The target is a DUF3489 domain-containing protein from Sphingomonas, possibly just one domain of it.

Target sequence: MTNPSTSTGTGKPTRKSKASKSPDASSRNGPADPKQPSKQDRLAAMLLRDDGATLDHMVESTGWLPHTVRAALTGLKKKGYGITSDKVDGLRTYRAVAPK

Starting antibody Fv, numbered sequentially along each chain: VH: EVQLVESGPALVKPTQTLTLTCSFSGFSLSTSGIEVSWIRQPPGKALEWLALIYSTKKKDYITYSSSLKTRLTISKDTSKSQVVLTMTNMDPVDTATYYCARYGEDEESDIDFIDLWGRGTLVTVSS VL: QPVLTQPPSASGTPGQRVTISCSGSSSFTDDIYVSWYQQVPGTAPKLLIYGNNKRASGVPDRFSGSKSATSASLAISGLQSEDEADYYCAAESTSPDAADVFGGGTKLTVL

Here is the predicted structure of the unmutated complex.
């Protein structure tokens, strides 16, 4: 959307799959500026808070589809985060524990 | 009991616009967190994903099949507990059974899957 | 986008075990989950397996799923005549412009 993170050239520049990496994901190496937190880093930060996050919060924070958020949560689990959830006031709320 | 029911015309003419409605019972679209896709299946052929809508409290997040994007519009009507798909410029190759489908939720991880399908509605585009 | 390839048909006799494969156009990775749907002719699809190997509520133990780096499998043991149906694998798309990818389906015949 705001930044489709396409490698722009003539025609249709965008590379898929890596955008989420782009887009937000794919291969955008438009620079991975290590000082800016990635969307996955922002999700981790949200989940590490005592309040945690609902799927709505994570979608709104990243602009990703729910599927992409779910894949990122799986990615955090692979990095050693403990991801759990429970219902708070009827809403499923996710939380993380940092890797050791 | 939670159910999804598709409705719309059984027959359309080429170039007409198709409007399909997915009606929900047993849960409400008045709250956030509803995630629904439309999927079609031409007779005797495989399933093809068309569009998705996910609603948060602030806005709807929508995506479309890239090959059909210019022809599709998905929206919701929470007052009627419905999701609506519109597809323009219908052609005989669009003859298919159209399904709406709801995504499920896993307690231990956030896994992507469809846990409920509507019955489907056959739309025939005349030749 | 990614293509999920299934054999177009499979067959078995009652009581036997049959396996249906699903392979991607690129290797599966740990961050891609596979689900399986059963479609009895004339009916809508129904969830059998999600998260690679988790059975949906009400699905008998004789249905099982697995995933490796190169493919996913649905196995049906103790085959019964009512298992005659089409079976679809699905995985989340790696494209931001799509949600799900379905395999081409496998028609299972119970001989």
């Amino acid at each position: 959307m705001t930044n489709p993170s396409t490698s722009t050239g003539t025609g249709k520049p965008t590379r898929k799959s890596k955008a989420s990496k782009s887009p937000d994901a794919s291969s955008r190496n438009g620079p991975a500026d290590p000082k800016q937190p990635s969307k996955q880093d922002r999700l981790a930060a949200m989940l590490l808070r005592d309040d945690g996050a609902t799927l709505d919060h994570m979608v709104e924070s990243t602009g990703w589809l729910p599927h992409t958020v779910r894949a990122a949560l799986t990615g955090l689990k692979k990095k050693g985060y403990g991801i759990t959830s429970d219902k708070v006031d009827g809403l499923r709320t996710y939380r993380a524990v940092a890797p050791k | 009991e939670v159910q999804l029911v598709e409705s719309g015309p059984a027959l359309v003419k080429p170039t007409q616009t198709l409007t399909l409605t997915c009606s929900f019972s047993g849960f409400s679209l008045s709250t956030s967190g509803i995630e629904v896709s439309w999927i079609r299946q031409p007779p005797g052929k495989a399933l093809e994903w068309l569009a998705l809508i996910y609603s948060t409290k602030k806005k709807d997040y929508i995506t479309y099949s890239s090959s059909l994007k210019t022809r599709l519009t998905i929206s919701k009507d929470t007052s009627k507990s419905q999701v609506v798909l519109t597809m323009t410029n219908m052609d005989p190759v669009d003859t298919a059974t159209y399904y709406c489908a709801r995504y499920g939720e896993d307690e231990e991880s956030d896994i992507d899957f469809i846990d409920l399908w509507g019955r489907g509605t056959l739309v025939t585009v005349s030749s | 986008q990614p293509v999920l390839t299934q054999p177009p048909s499979a067959s078995g006799t009652p009581g036997q075990r049959v396996t249906i494969s699903c392979s991607g156009s690129s290797s599966f990775t740990d961050d891609i989950y596979v689900s399986w749907y059963q479609q009895v002719p004339g009916t809508a699809p129904k969830l059998l397996i999600y998260g690679n190997n988790k059975r949906a509520s009400g699905v008998p133990d004789r249905f099982s799923g697995s995933k490796s780096a190169t493919s996913a499998s649905l196995a049906i043991s103790g085959l019964q005549s009512e298992d005659e149906a089409d079976y679809y694998c699905a995985a989340e798309s790696t494209s931001p412009d799509a949600a799900d990818v379905f395999g081409g389906g496998t028609k299972l015949t119970v001989l």

All structures and binding effects described here are inferred by computation, not observed in experiments.

Q: What happens with leucine in place of heavy Tyr54, a CDR-H2 residue that packs against target Leu55, Val59 and Pro66 and hydrogen-bonds to Asp56?

A: This candidate is predicted to bind far worse than the starting design, which remains the current lead. No reliable pose emerges. Leucine is hydrophobic but has neither the broad ring nor the hydroxyl, so it probably cannot serve both the nonpolar patch and the aspartate.

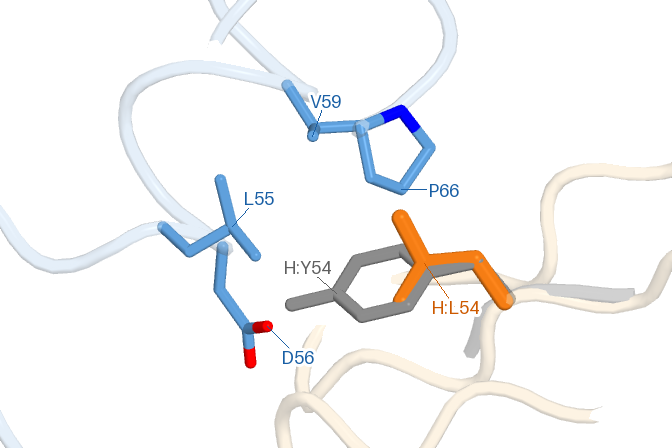
Leucine in place of heavy Tyr54 near target Leu55, Asp56, Val59 and Pro66, with the old side chain gray, the new one orange and target residues blue. Throughout, dashed lines are the polar contacts of just the one model drawn; the discussion ignores those that don't recur across predictions.

Q: And phenylalanine in place of heavy Tyr54, at the same contacts?

A: The mutation is predicted to weaken binding, though less severely than leucine, and is dropped. The pose is again uncertain. Phenylalanine lacks only the hydroxyl, which suggests that the bond to target Asp56 matters alongside the ring.

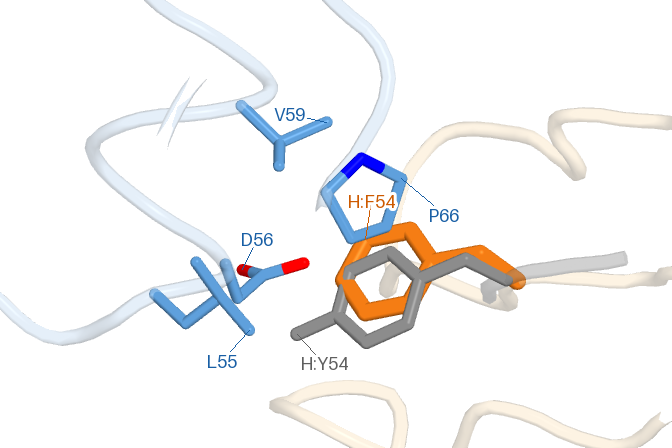
Phenylalanine in place of heavy Tyr54, with target Leu55, Asp56, Val59 and Pro66.

Q: How does a candidate fare with aspartate in place of heavy Thr56 and arginine in place of heavy Lys57? In CDR-H2, the threonine packs against target Asp56 and Glu60 and hydrogen-bonds to the latter, while the lysine only grazes them.

A: The pair is predicted to be strongly deleterious and is rejected. The model cannot place this antibody with confidence. An aspartate beside two target carboxylates would plausibly be repelled, although neither mutation is tested alone.

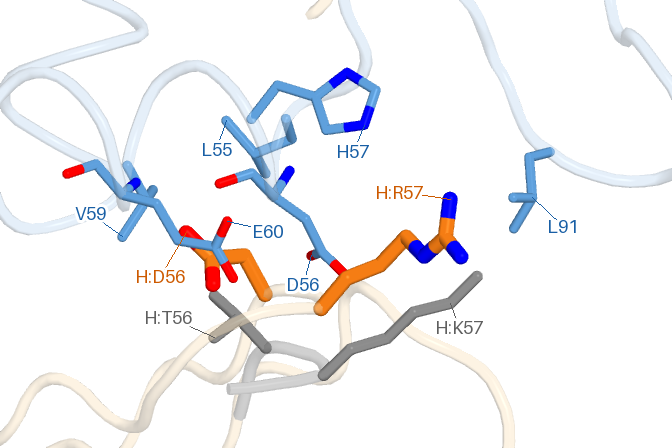
Aspartate in place of heavy Thr56 and arginine in place of heavy Lys57, near target Asp56, Val59 and Glu60.

Q: What about phenylalanine in place of light Glu92, which brushes target His67 and Ala71 from CDR-L3?

A: This is predicted to strengthen binding, and the candidate becomes the current lead. The ring makes no steady contact here, but the pose shifts: heavy Ser109 meets target Tyr94, light Thr94 meets Ala71, and heavy Asp110 leaves Leu73. The benefit may be indirect, with an uncharged ring helping the loops settle differently.

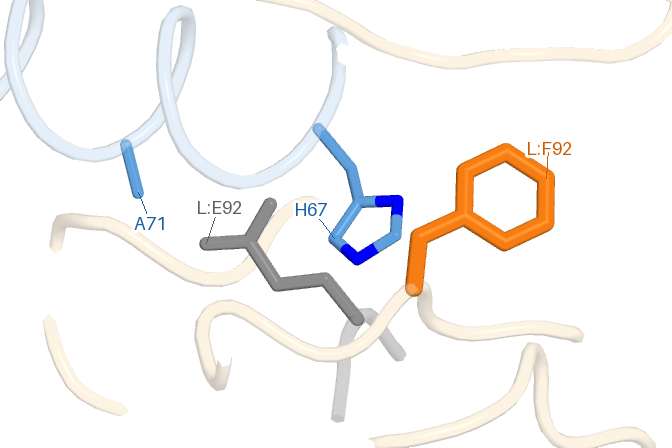
Phenylalanine in place of light Glu92, beside target His67 and Ala71.

Q: What is the effect of isoleucine in place of heavy Glu107, a CDR-H3 residue with a backbone hydrogen bond to target Ser85?

A: The candidate is predicted to bind worse, so the glutamate stays. The backbone bond survives, but heavy Glu105 no longer rests against target Arg92. Removing a negative charge near that arginine may make the loop a poorer match.

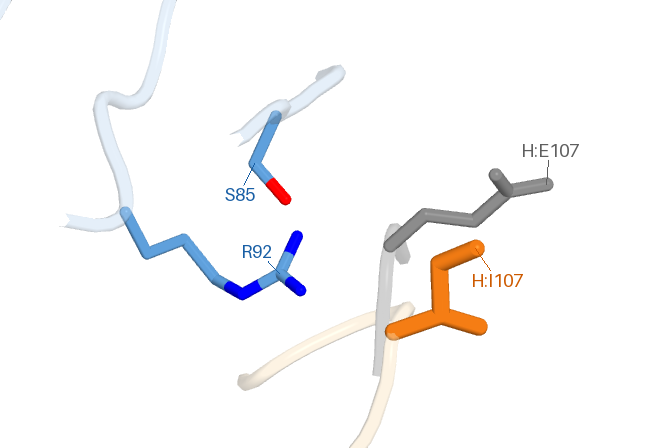
Isoleucine in place of heavy Glu107, with target Ser85 and Arg92.

Q: What follows from arginine in place of heavy Glu35 together with phenylalanine in place of light Tyr33? The CDR-H1 glutamate lies against target Pro66, and the CDR-L1 tyrosine has no stable target contact.

A: Binding is predicted to weaken sharply, and both mutations are discarded. No dependable pose is found. A long, positive side chain near target Arg70 could bring crowding and repulsion, but the light-chain mutation may share the blame.

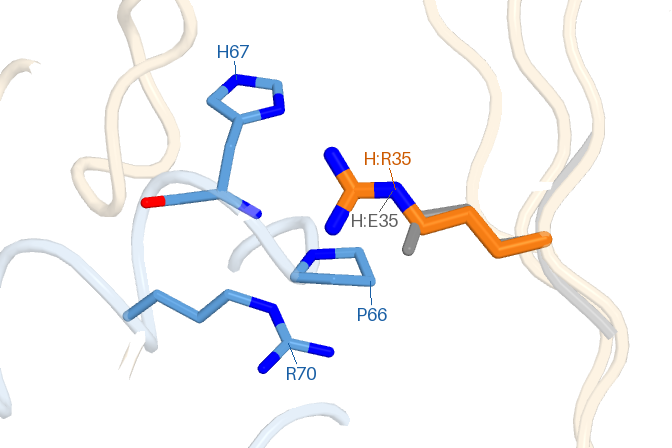
Arginine in place of heavy Glu35, near target Pro66, His67 and Arg70.

Q: And methionine in place of heavy Glu35, with leucine in place of heavy Asp110? Glu35 touches target Pro66, while Asp110 in CDR-H3 packs against Arg70, Thr74 and Lys77, hydrogen-bonding to the threonine and forming a salt bridge with the lysine.

A: Together they are predicted to be beneficial, and this candidate takes over as the current lead. In a shifted pose, Met35 covers target Pro66 and His67, and Leu110 rests on Leu73. Heavy Leu52 gains target Leu65 and light Pro96 gains Trp64, while heavy Glu107 loses its bond to Ser85. Nonpolar packing seems to outweigh the lost polar bonds, though the credit cannot be divided.

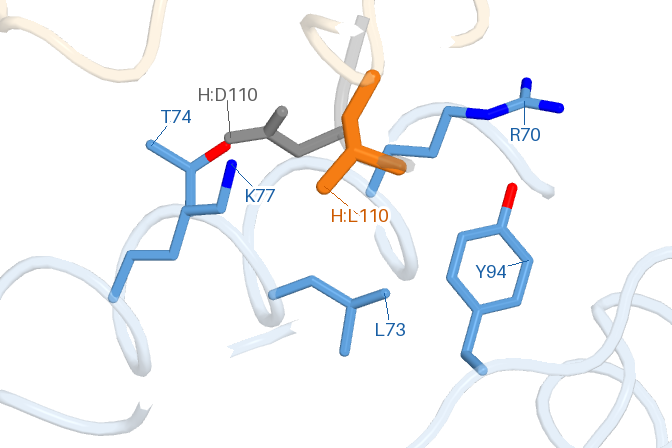
Leucine in place of heavy Asp110, with target Arg70, Leu73, Thr74 and Lys77.

Q: What does histidine do in place of heavy Tyr54, which now packs against target Leu55, Asp56, Val59 and Pro66 and still hydrogen-bonds to Asp56?

A: It is predicted to bind much worse and is not kept. No trustworthy pose results. Histidine can donate a hydrogen bond, but it is shorter and more polar. All three replacements suggest that this site needs both tyrosine's ring and its far-reaching hydroxyl.

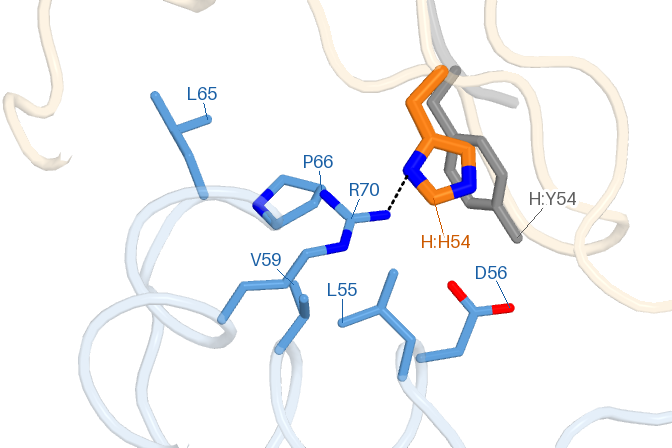
Histidine in place of heavy Tyr54, among target Leu55, Asp56, Val59 and Pro66.

Q: How about alanine in place of heavy Glu105, leucine in place of heavy Ser109 and serine in place of light Thr29? Glu105 in CDR-H3 forms a salt bridge with target Arg70, whereas Ser109 in the same loop and Thr29 in CDR-L1 currently hold no steady contact.

A: The combination is predicted to strengthen binding and becomes the current lead. Ala105 only skims target Arg70, Leu109 skims Thr74, and Ser29 remains without a partner. Heavy Glu107 now bridges to Arg70 and hydrogen-bonds to target Tyr94, while heavy Asp112 stops packing on Arg70. The gain may come from this rearrangement, but no single mutation can be credited.

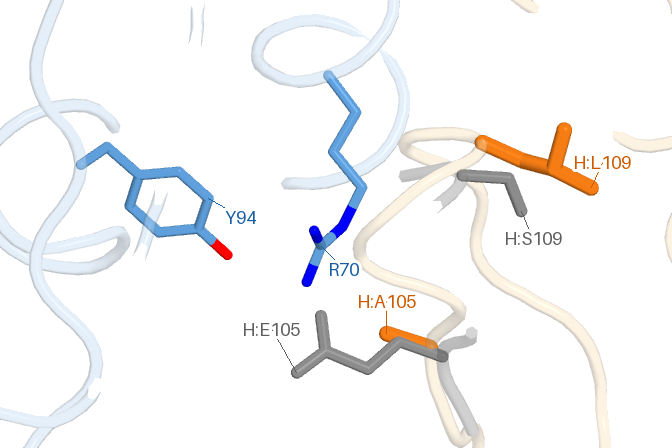
Leucine in place of heavy Ser109 and alanine in place of heavy Glu105, with target Arg70 and Tyr94.

Q: What comes of glycine in place of heavy Ala105 and threonine in place of light Ser95 in CDR-L3? The old residues lightly touch target Arg70 and Thr68, respectively.

A: This candidate is predicted to bind worse and is set aside. The pose moves, Gly105 has no lasting contact, and Thr95 makes a backbone hydrogen bond to target Thr68. The contacts do not explain the decline, though glycine may loosen CDR-H3.

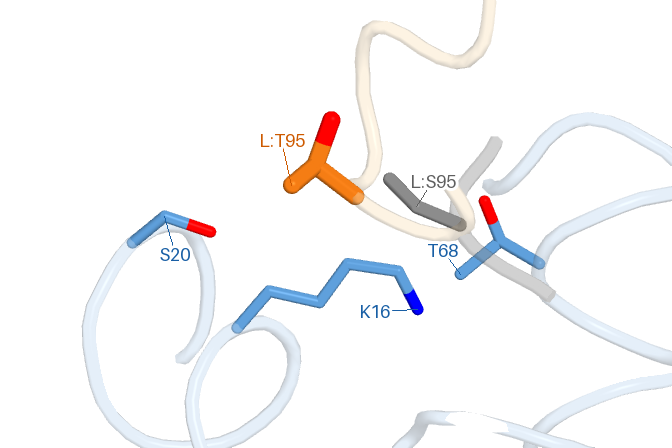
Threonine in place of light Ser95, with target Lys16, Ser20 and Thr68.

Q: What if proline goes in place of heavy Ala105, at the edge of target Arg70, and aspartate in place of heavy Leu110, which packs against Leu73?

A: These mutations are predicted to be deleterious, leaving the current lead unchanged. The pose shifts and Pro105 makes no steady contact. Asp110 bonds to target Arg70 and Tyr94, and heavy Tyr61 gains Glu60. However, heavy Glu107 loses its Arg70 salt bridge and Arg92 packing, and heavy Thr56 leaves Val59. The aspartate may merely displace Glu107 while giving up Leu73, or proline may distort the loop.

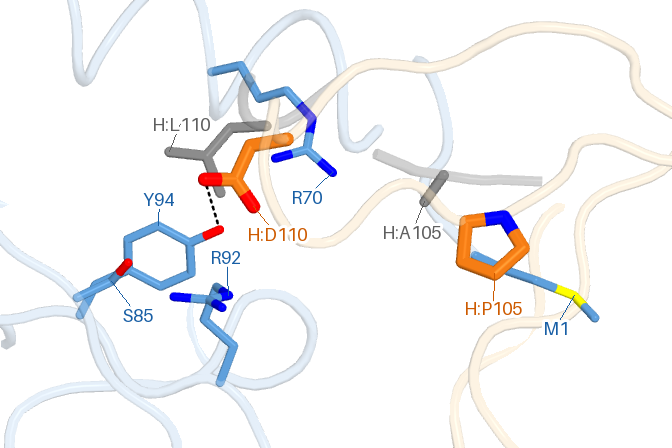
Aspartate in place of heavy Leu110 and proline in place of heavy Ala105, near target Arg70, Arg92 and Tyr94.

Q: What happens with glutamate in place of light Ala98, a CDR-L3 residue with no consistent target contact?

A: The mutation is predicted to be neutral, and alanine is retained. Glu98 hydrogen-bonds to target His67 through its backbone. That bond does not require a glutamate, so the added charge probably contributes little.

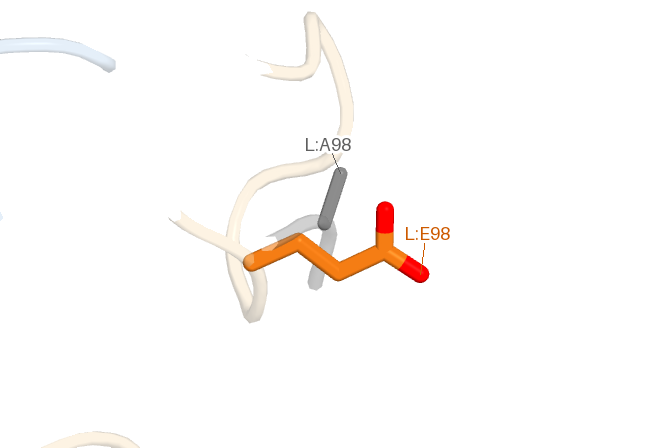
Glutamate in place of light Ala98, with no target residue near enough to be drawn.

Q: And aspartate in place of light Ser95, which just reaches target Thr68?

A: Predicted binding is about the same, so the current lead stands. Asp95 finds no stable partner. As the pose shifts, heavy Tyr61 gains target Glu60, heavy Leu110 and Asp112 gain Arg70, and light Thr94 loses Ala71. These exchanges apparently balance out.

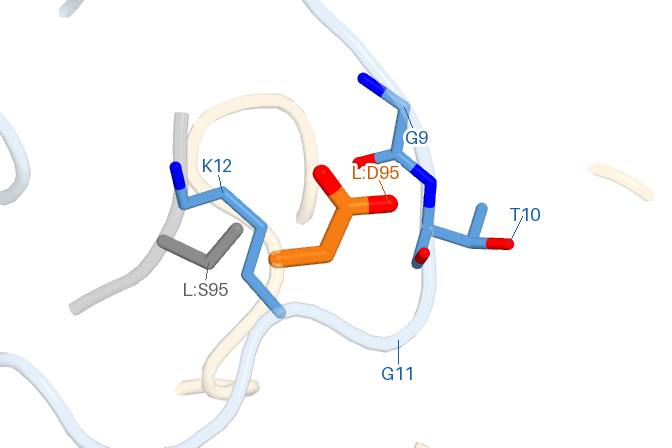
Aspartate in place of light Ser95, with target Gly9, Thr10, Gly11 and Lys12.

Q: How does leucine fare in place of light Pro96, which rests on target Trp64 from CDR-L3?

A: It is predicted to leave binding essentially unchanged and is not adopted. Leu96 loses the tryptophan contact, while heavy Leu110 and Asp112 pack against target Arg70. Either those gains compensate or the proline's contact is worth little.

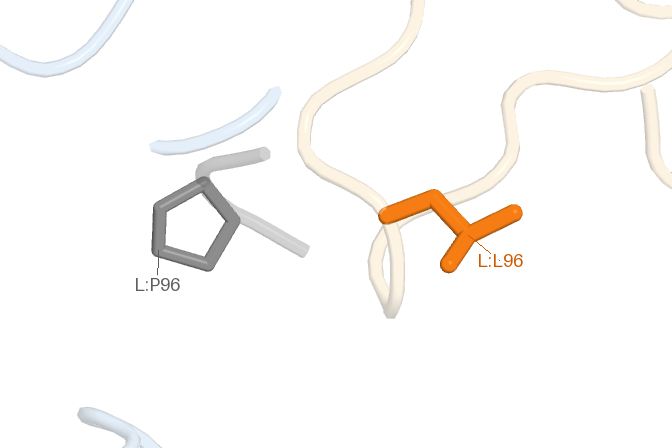
Leucine in place of light Pro96, with no target residue within drawing range.

Q: What about tyrosine in place of light Phe92, which in the current lead packs against target His67?

A: This is predicted to be neutral, and phenylalanine stays. The pose shifts, with Tyr92 keeping the packing and adding a hydrogen bond to His67. The ring seems sufficient, perhaps because the new bond only repays the cost of taking the hydroxyl out of water.

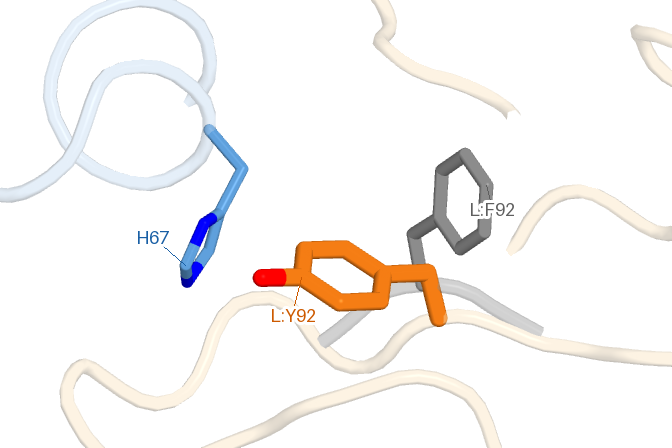
Tyrosine in place of light Phe92, beside target His67.

Q: What is the effect of asparagine in place of light Asp97, a CDR-L3 residue lacking any steady target contact?

A: The candidate is predicted to bind better and becomes the current lead. Asn97 hydrogen-bonds to the backbone of target Gly63 and Leu65, packs against Trp64 and Leu65, and bonds to Thr68 through its own backbone. Heavy Tyr61 gains target Glu60, heavy Leu110 and Asp112 gain Arg70, and light Thr94 loses Ala71. Those same exchanges accompanied a neutral result with light Asp95, so the asparagine's own contacts are the likelier cause. Unlike a carboxylate, its amide can donate hydrogen bonds to backbone carbonyls.

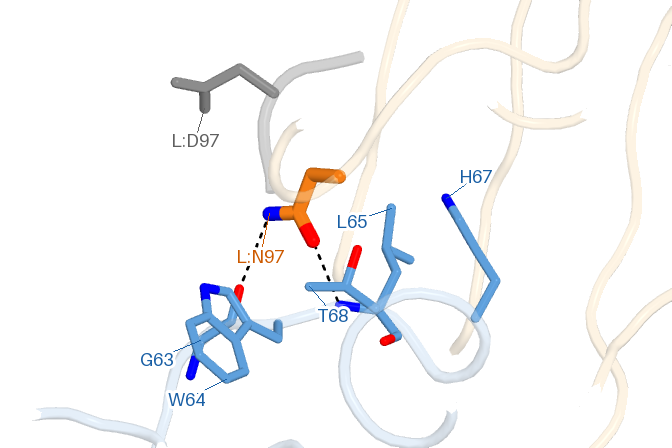
Asparagine in place of light Asp97, with target Gly63, Trp64, Leu65, His67 and Thr68.

Q: What does isoleucine do in place of heavy Leu52, which packs against target Leu65 from CDR-H2?

A: It is predicted to bind about equally well, and leucine is kept. Ile52 only grazes target Leu65 and His67, suggesting that close packing here is not critical.

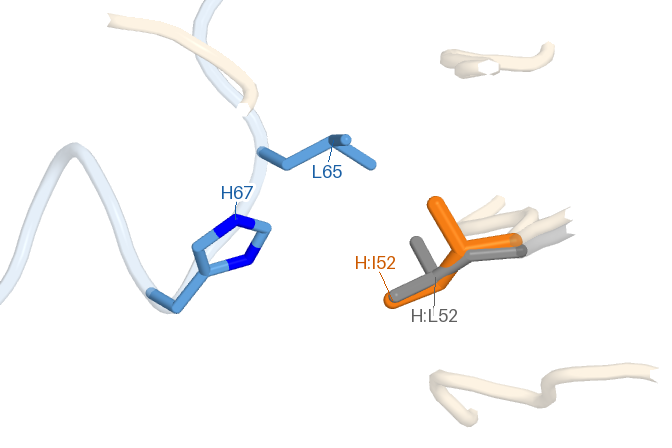
Isoleucine in place of heavy Leu52, near target Leu65 and His67.

Q: Which design comes out best overall?

A: The candidate that introduces light Asn97 does. It also carries light Ser29 and Phe92 and heavy Met35, Ala105, Leu109 and Leu110. It is predicted to bind far better than the starting design, with a confidently modelled interface.

Final sequence: VH: EVQLVESGPALVKPTQTLTLTCSFSGFSLSTSGIMVSWIRQPPGKALEWLALIYSTKKKDYITYSSSLKTRLTISKDTSKSQVVLTMTNMDPVDTATYYCARYGADEELLIDFIDLWGRGTLVTVSS VL: QPVLTQPPSASGTPGQRVTISCSGSSSFSDDIYVSWYQQVPGTAPKLLIYGNNKRASGVPDRFSGSKSATSASLAISGLQSEDEADYYCAAFSTSPNAADVFGGGTKLTVL

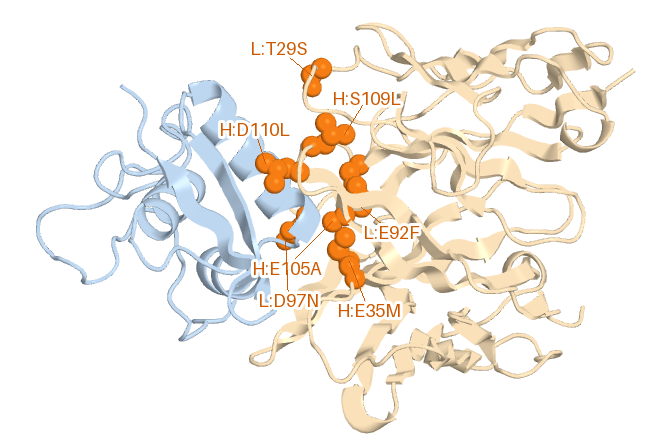
The whole final complex, with the target pale blue, the antibody pale orange and side chains that differ from the start as orange spheres.

Q: What does this target want from a binder?

A: At the target helix bearing Asp56, Val59 and Glu60, the predictions favor tyrosine at heavy 54, supplying both ring and hydroxyl, and the neutral hydrogen bonding of heavy Thr56. Heavy Ser32, Lys58 and Tyr61 complete that side.

Around target Gly63 to Thr68, they favor uncharged partners: an amide at light 97 for the exposed backbone, an aromatic ring at light 92 beside His67, and nonpolar side chains at heavy 35 and 52. Target Arg70 and Arg92 suit a carboxylate at heavy 107, supported by heavy Asp112 on Arg70, while Leu73 suits heavy Leu110. Support for heavy Met35, Ala105 and Leu110 comes only from combined mutations.

The predictions argue against replacing heavy Tyr54 or making heavy 107 hydrophobic. More tentatively, they disfavor an acid at heavy 56, arginine at heavy 35, and glycine or proline at heavy 105. Extra negative charge at light 95 or 98 brings no predicted gain, and an added hydrogen bond does not by itself mean better predicted binding.